The target is human alpha-hemoglobin-stabilizing protein.

Target sequence: MALLKANKDLISAGLKEFSVLLNQQVFNDPLVSEEDMVTVVEDWMNFYINYYRQQVTGEPQERDKALQELRQELNTLANPFLAKYRDFLKSHELPSHPPPSS

Starting minibinder sequence: SEAEELRRLLERLAEQKEQLLEPPAAPPSADERIREAVRQALDALERRYAERPPSTPEEVRRAQPEQLAVFGRVFYYGRLEQVIEERKAERRR

Structure prediction before any mutation:
């Protein structure tokens, strides 16, 4: 219980740093679609979920609650990153079809 | 406090960004620098797993937070590299 909480705090801080750094790196690469980025982020979250599931033992109910809390924390980091990536794609999308002029 | 944590993260990222955004003397693509970092992290991860895989609750409790962050960076970079390579292959078709 305390180990998972402490690890979640440290993972959360590292993921915030990691997400911002990768966001800056990917912004110069138009090959990665929003759908691709969602897939990468979901696999990233599942990496931590599977790591904890395989490594910790305990009562199933407490394990499931801890894993759900970790997933919520990872989503809290992922959602702002995906929103910024979506905005990046919109700002770099050239109108290949004419946008309606106003 | 949350704003202070974000500021410290941005300062840390600014330092790493300067290392990653230094203009390459030869134009190694940003992709190549990322792939090199991922490869080095994967090698370190494989070495650590071969030497001391965390397999018990006590070992997980003693795992270093930096190890978990490295594992996450390695996995994320590896998945991103796979997607980039798939899209490059599609572009060549």
């Amino acid at each position: 219980m305390a180990l998972l909480k402490a690890n979640k705090d440290l993972i959360s801080a590292g993921l915030k740093e990691f997400s911002v750094l990768l966001n800056q790196q990917v912004f110069n690469d138009p090959l990665v679609s929003e759908e691709d980025m969602v897939t990468v982020v979901e696999d990233w979250m599942n990496f931590y979920i599977n790591y904890y599931r395989q490594q910790v033992t305990g009562e199933p109910q407490e394990r499931d609650k801890a894993l759900q809390e970790l997933r919520q924390e990872l989503n809290t980091l992922a959602n702002p990153f995906l929103a910024k990536y979506r905005d990046f794609l919109k700002s770099h999308e050239l109108p290949s079809h004419p946008p309606p002029s106003s | 406090s949350e704003a202070e944590e974000l500021r410290r993260l941005l300062e840390r990222l600014a330092e790493q960004k300067e290392q990653l955004l230094e203009p390459p003397a030869a134009p190694p693509s940003a992709d190549e620098r990322i792939r090199e970092a991922v490869r080095q992290a994967l090698d370190a991860l494989e070495r650590r797993y071969a030497e001391r895989p965390p397999s018990t609750p006590e070992e997980v409790r003693r795992a270093q937070p930096e190890q978990l962050a490295v594992f996450g960076r390695v996995f994320y970079y590896g998945r991103l590299e796979q997607v980039i390579e798939e899209r490059k292959a599609e572009r060549r078709r």

Every structure and every effect on binding described here is computed, not measured in an experiment.

What happens when the binder takes Pro24Ala in helix 1, with Pro65Arg and Tyr77Arg in helix 3? The starting design, which is the first baseline, has no reliable placement on the target, so the old residues' contacts are unknown.

Prediction: This variant is predicted to bind about as well as the baseline, which stays. Replacing prolines can steady a helix, but the placement remains uncertain and the edits' separate effects cannot be judged.

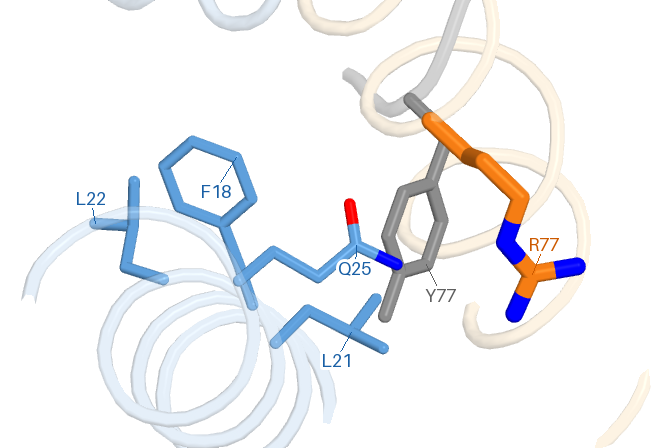
Tyr77Arg, with the old side chain in gray, the new one in orange, and target Phe18, Leu21, Leu22 and Gln25 in blue. The close-ups each come from a single predicted structure, whose polar contacts are dashed; some don't hold up in repeat predictions, and the text doesn't count them.

What does Arg61Leu do? It replaces a charged helix 3 residue, whose partners are unknown, with a hydrophobic one.

Prediction: The edit is predicted to be harmful, with some doubt, and is dropped. No dependable contacts emerge to explain why.

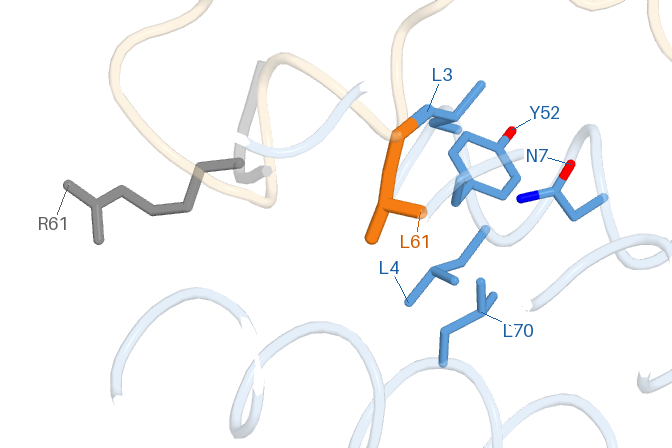
Arg61Leu, with the old binder laid onto the new pose, near target Leu3, Leu4, Asn7, Tyr52 and Leu70.

How does Gly72Ser fare? It adds a small polar side chain to helix 3, at a glycine with no established contacts.

Prediction: Binding is predicted to be probably worse, so glycine stays. The position may have little spare room, though the pose is too uncertain to show this.

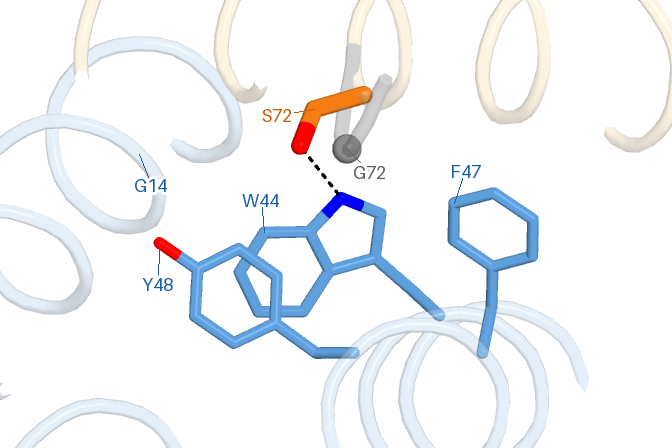
Gly72Ser beside target Gly14, Trp44, Phe47 and Tyr48.

What about Tyr76Met, which trades a helix 3 aromatic ring of unknown contacts for a flexible, nonpolar chain?

Prediction: The edit is predicted to be harmless but brings no gain, and it is not kept. The binder still lacks a well-defined position on the target.

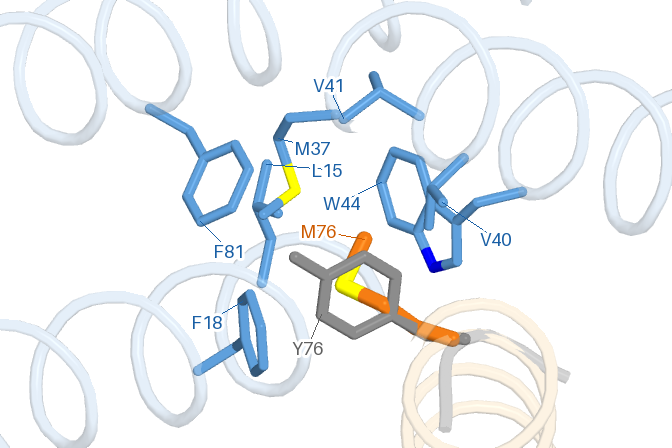
Tyr76Met among target Phe18, Met37, Val40, Trp44 and Phe81.

What follows from Phe75Leu, one residue earlier? This ring's partners are also unresolved, and leucine is smaller but still hydrophobic.

Prediction: The variant is tentatively predicted to bind worse, and Phe75 remains. The ring's broad surface may matter, but there is no trustworthy pose to check.

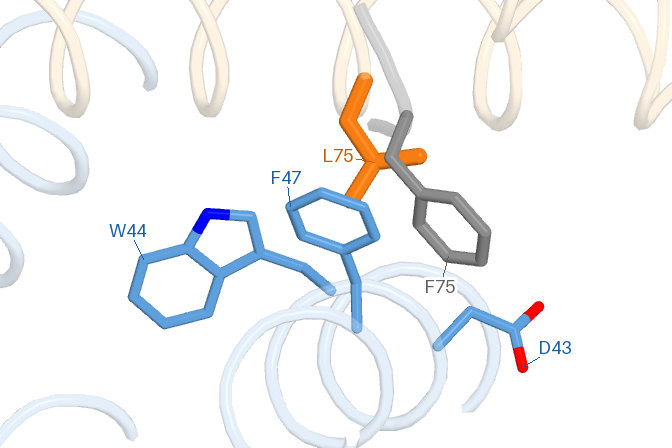
Phe75Leu beside target Asp43, Trp44 and Phe47.

Does Leu68Ile change anything? It moves the branch point of a helix 3 side chain whose contacts are undetermined.

Prediction: Predicted binding is about the same, and the baseline stands. With the placement still unsettled, this says little about which shape suits the site.

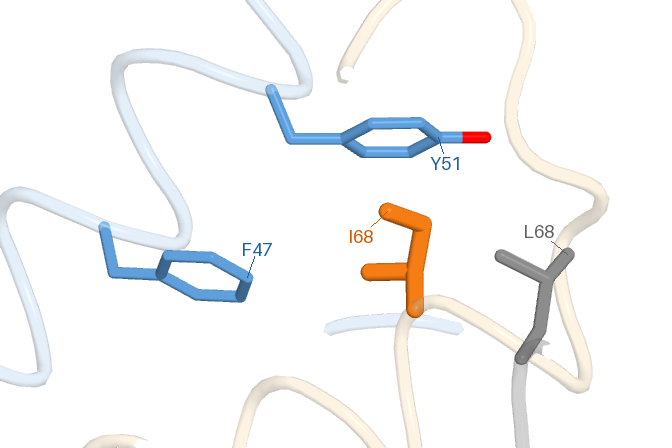
Leu68Ile, with the old binder laid onto the new pose, near target Phe47 and Tyr51.

What is the effect of Tyr76Phe? The helix 3 tyrosine, still without known partners, loses only its hydroxyl.

Prediction: This variant is predicted to bind better and becomes the baseline. The binder now has a defined pose, with Phe76 against target Phe18, Val40, Trp44 and Phe81. A nonpolar ring plausibly suits this hydrophobic patch, and since methionine brings no gain, aromatic shape may count too.

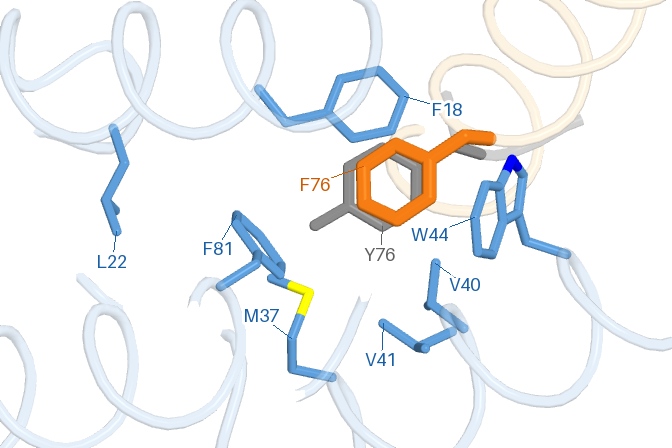
Tyr76Phe among target Phe18, Met37, Val40, Trp44 and Phe81.

How do Pro23Ala, Pro27Gln and Phe71Ala act together? Pro23 in helix 1 and Pro27 in the following loop make no consistent target contact, while Phe71 in helix 3 rests on target Phe47.

Prediction: The combination is predicted to be helpful, and all three edits are carried forward. Ala71 still meets target Phe47. Binder Arg33 gains a hydrogen bond to the backbone of target Gln25, and binder Phe76 and Arg79 reach target Met37 and Asp43, respectively. Binder Tyr77 loses its hydrogen bond to target Glu17. Less bulk at 71 or a backbone freed of two prolines may improve the fit, but no single edit can be credited.

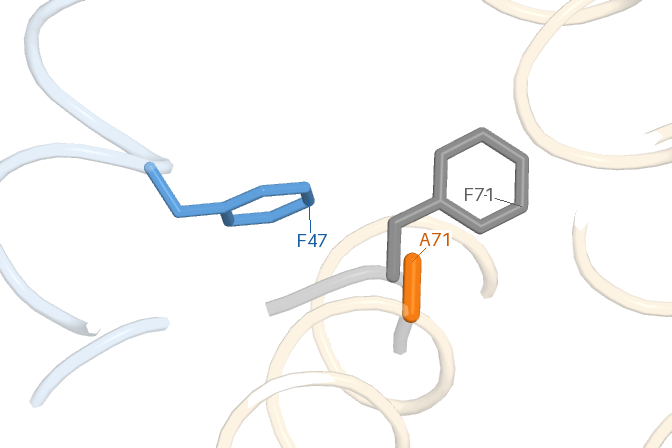
Phe71Ala beside target Phe47.

What does Phe75Asn do to this baseline? The helix 3 ring now lies against target Asp43, Trp44 and Phe47.

Prediction: The variant is predicted to bind worse and is set aside. Of those partners, Asn75 retains only Phe47. The binder shifts, gaining a salt bridge from its Lys17 to target Glu17 but losing contact between its Arg79 and target Asp43. A small polar amide probably cannot cover this aromatic surface as phenylalanine does.

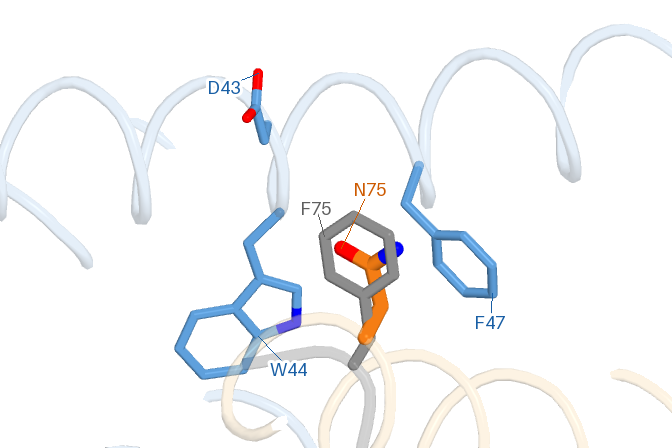
Phe75Asn beside target Asp43, Trp44 and Phe47.

What if helix 3 takes Arg73Glu, Phe76Tyr and Arg91Ser? Arg73 forms a salt bridge with target Glu17 and touches target Phe18. Phe76 sits among target Phe18, Phe27, Met37, Val40 and Trp44, and Arg91 lies on target Leu31.

Prediction: The set is predicted to be harmless overall, and the baseline is unchanged. Glu73 faces the like charge of target Glu17, Tyr76 keeps the ring's partners except Phe27, and Ser91 only grazes target Leu31. The pose shifts and binder Gln16 gains a hydrogen bond to target Tyr51, which may help offset the losses. Tyrosine at 76 thus appears tolerable in some settings.

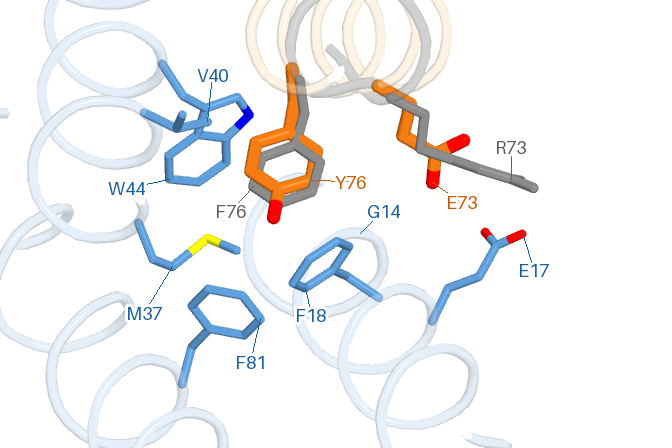
Phe76Tyr and Arg73Glu near target Glu17, Phe18, Met37, Val40 and Trp44.

How does the binder respond to Gln64Met, Tyr77Trp and Val83Asn, all in helix 3? Gln64 brushes target Tyr51, Tyr77 leans on target Leu21, and Val83 meets target Asp36.

Prediction: It is predicted to bind far worse, and the edits are discarded. No reliable pose remains. Tryptophan may crowd its site, or asparagine may weaken the helix, but the cause cannot be assigned to one edit.

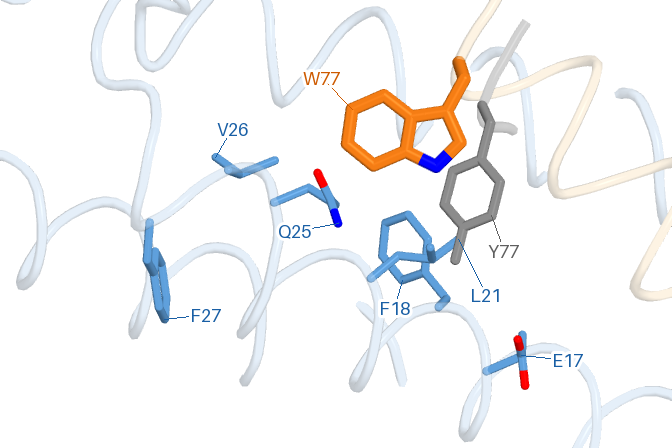
Tyr77Trp near target Glu17, Phe18, Leu21, Gln25 and Phe27.

What comes of Glu5Leu in helix 1, with Ala71Thr and Gly72Tyr in helix 3? Glu5 lightly touches target Tyr51 and Gln55, Ala71 contacts target Phe47, and the Gly72 backbone hydrogen-bonds to target Trp44.

Prediction: These edits are predicted to be very harmful and are not kept. The binder loses its defined placement. A large ring at 72 could block the helix's close approach to the target, consistent with the probable cost of serine there, though the other edits may contribute.

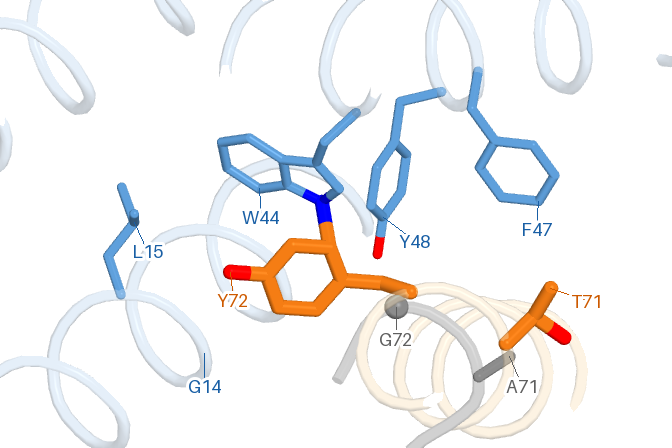
Gly72Tyr and Ala71Thr near target Gly14, Leu15, Trp44, Phe47 and Tyr48.

What about Glu5Phe with the helix 3 edits Tyr77Met and Lys88Val? Glu5 skims target Tyr51 and Gln55, while Tyr77 and Lys88 rest on target Leu21 and Leu31, respectively.

Prediction: Little change in binding is predicted, so the baseline stays. In a shifted pose, Phe5 meets target Tyr52 and Ala66, Met77 has no lasting partner, and Val88 hardly reaches target Leu31. The salt bridge from binder Arg73 to target Glu17 disappears. New helix 1 contacts may balance the losses along helix 3.

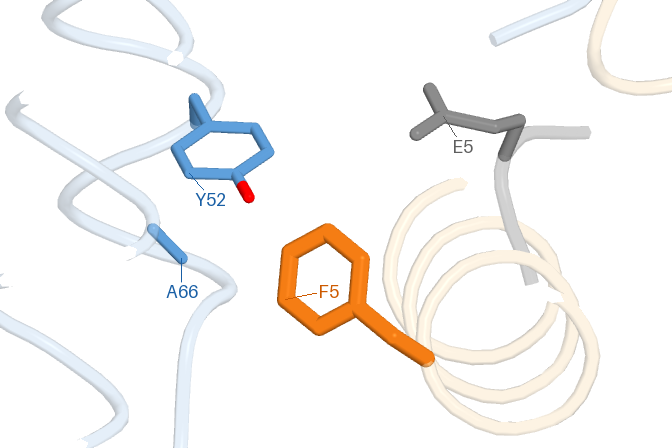
Glu5Phe, with the old binder laid onto the new pose, near target Tyr52 and Ala66.

What happens with one edit in each helix, Glu2Lys, Ile34Met and Leu68Met? Glu2 and Ile34 make marginal contact with target Gln55 and Val26, respectively, and Leu68 sits against target Leu10 and Tyr51.

Prediction: The variant is predicted to bind about equally well and is not adopted. The binder moves, bringing Lys2 against target Asp29, Pro30 and Leu31 and leaving Met34 without a steady partner. Met68 touches target Tyr48 and Tyr51, and its backbone hydrogen-bonds to the former. Because the pose changes, these contacts say little about any one edit.

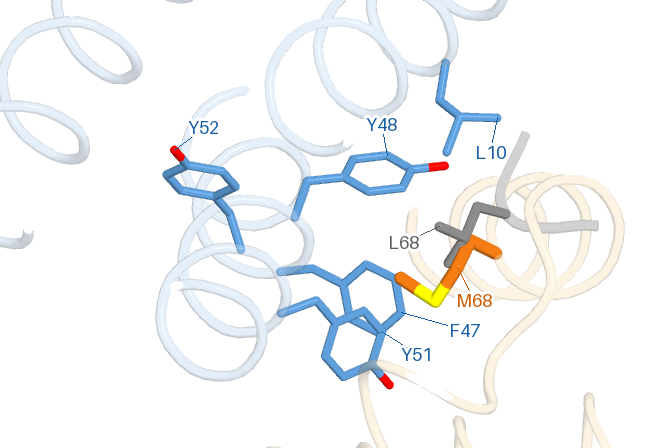
Leu68Met near target Leu10, Phe47, Tyr48, Tyr51 and Tyr52.

What does Pro65Arg do on its own? The proline lies within helix 3 and only just reaches target Leu10.

Prediction: The variant is predicted to bind far better and becomes the baseline. Arg65 itself still only grazes target Leu10, so its contacts do not explain the gain. The pose shifts, bringing binder Gln16 and Gln19 against target Tyr51, with a hydrogen bond from Gln16, while binder Leu9 leaves target Phe47. Proline lacks the amide hydrogen that helical bonding needs, so its removal may let helix 3 settle. The same edit brings no gain in the first variant, suggesting that its value depends on the surrounding sequence.

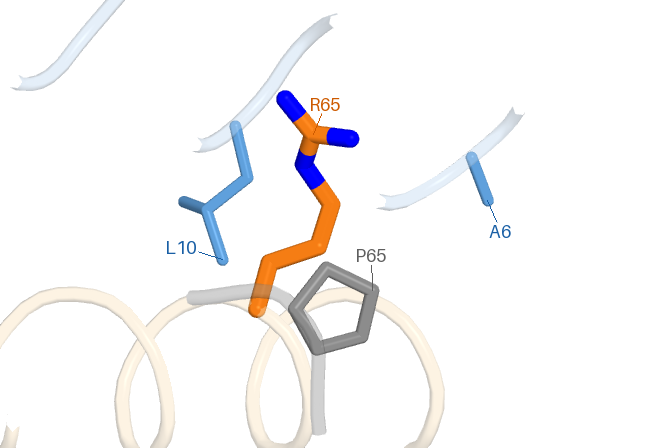
Pro65Arg near target Ala6 and Leu10.

How does Phe75Leu fare in this pose, where the ring contacts target Asp43, Trp44 and Phe47?

Prediction: The edit is predicted to be harmful, and phenylalanine stays. Leu75 reaches only target Phe47, which loses contact with binder Ala23 and gains it with binder Ala26. With both leucine and asparagine falling short, the site seems to need a broad ring, beyond hydrophobicity alone.

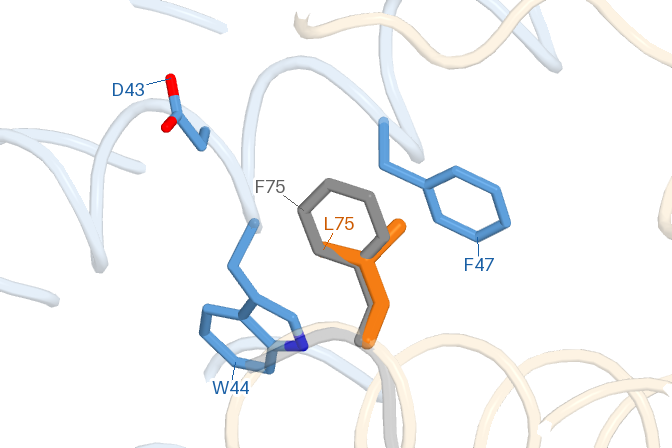
Phe75Leu alongside target Asp43, Trp44 and Phe47.

What if Phe75Leu comes with Gln19Ile in helix 1 and Val83Ala in helix 3? Gln19 touches target Tyr51 and Gln54, and its backbone hydrogen-bonds to the latter. Phe75 covers target Asp43, Trp44 and Phe47, and Val83 meets target Asp36 and Val40.

Prediction: Worse binding is predicted, and the baseline holds. Ile19 keeps both neighbors without the hydrogen bond, Leu75 contacts target Trp44 and Phe47, and Ala83 makes only glancing contacts. Since Phe75Leu alone is unfavorable, it may account for the result, leaving the other edits' effects unclear.

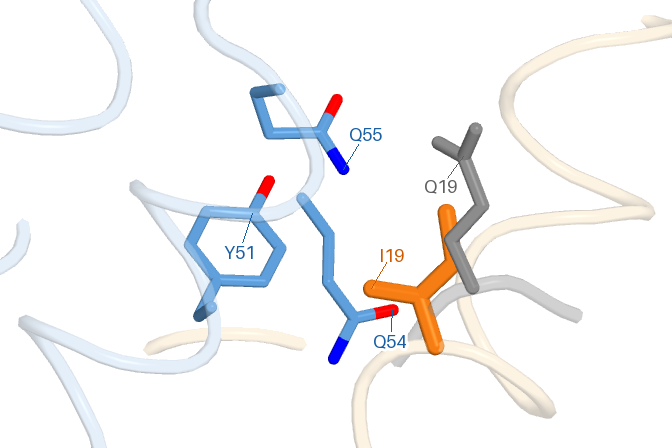
Gln19Ile beside target Tyr51, Gln54 and Gln55.

How do Gln16Val in helix 1 and Leu68Tyr and Arg87Ser in helix 3 combine? Gln16 hydrogen-bonds to target Tyr51. Leu68 touches target Leu10 and Tyr51, with a backbone hydrogen bond to target Tyr48. Arg87 lies on target Leu31 and forms a salt bridge with target Asp36.

Prediction: Together they are predicted to be harmless, but they are not carried forward. Val16 loses steady contact and Ser87 gives up the salt bridge. Tyr68 keeps leucine's contacts, adding target Ile11 and a hydrogen bond to target Tyr51, which may compensate.

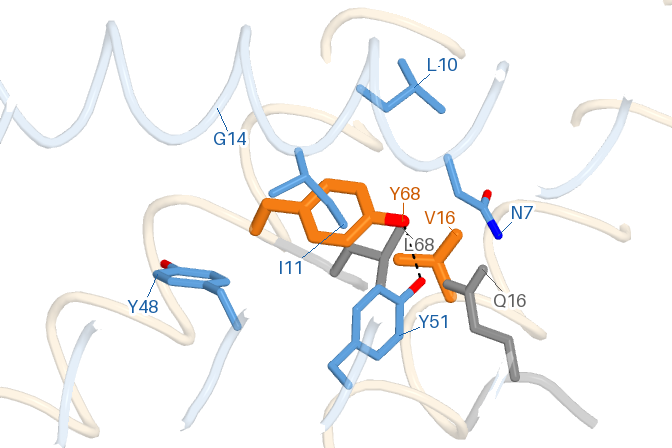
Leu68Tyr and Gln16Val near target Asn7, Leu10, Ile11, Tyr48 and Tyr51.

What is the effect of Ala26Gly, at the end of helix 1, where alanine brushes target Asn50?

Prediction: Binding is predicted to stay about the same, and alanine is retained. Gly26 has no consistent target contact. Binder Gln27 loses its hydrogen bond to the backbone of target Phe47, while binder Gln19 gains one to target Gln55. The methyl group seems to matter little overall.

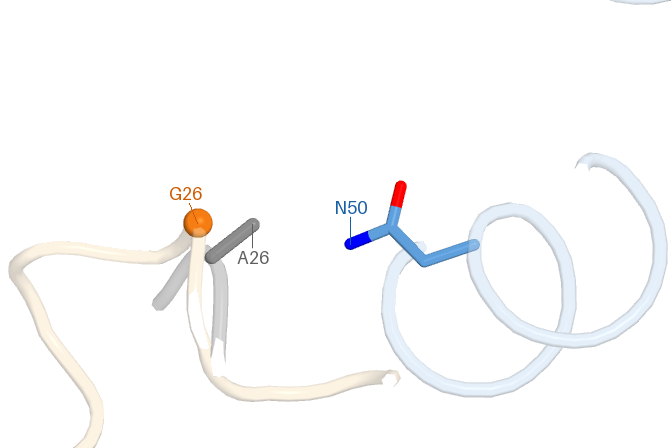
Ala26Gly beside target Asn50.

The best design overall carries Pro23Ala, Pro27Gln, Pro65Arg, Phe71Ala and Tyr76Phe. It is predicted to bind far better than the start, with moderate confidence in the modelled interface.

Final sequence: SEAEELRRLLERLAEQKEQLLEAPAAQPSADERIREAVRQALDALERRYAERPPSTPEEVRRAQREQLAVAGRVFFYGRLEQVIEERKAERRR

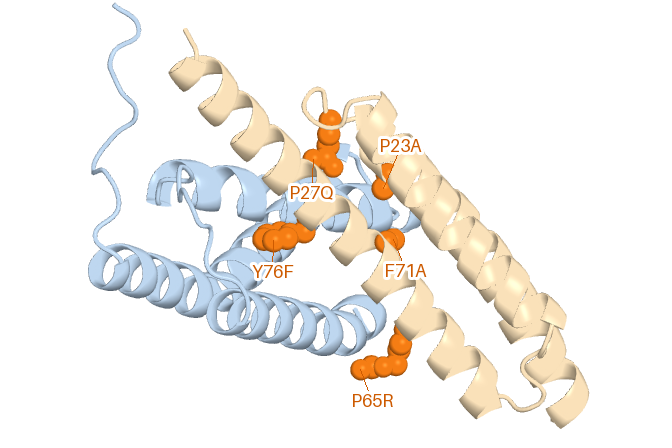
The whole final complex, with the target in pale blue, the binder in pale orange, and side chains that differ from the start as orange spheres.

What does this target want from a binder?

The predictions favor an interface built around helix 3. At its center, binder Phe75 covers target Asp43, Trp44 and Phe47, while binder Phe76 fits against target Phe18, Met37, Val40 and Trp44. Phenylalanine is preferred at both positions, although tyrosine at 76 is tolerated in one combination. Beside them sit the binder's small Ala71 and Gly72, the latter hydrogen-bonding through its backbone to target Trp44.

Binder Leu68, Tyr77, Leu80, Val83 and Ile84 extend the hydrophobic face, and binder Arg73, Arg79 and Arg87 pair with target Glu17, Asp43 and Asp36, respectively. The bridges from 73 and 87 can each be lost without a net predicted cost when other contacts form. From helix 1, binder Gln16, Gln19, Leu20 and Ala23 gather around target Tyr51.

The predictions argue against smaller, nonaromatic residues at binder position 75, against proline at 65 once the other retained edits are present, and, less certainly, against any side chain at 72.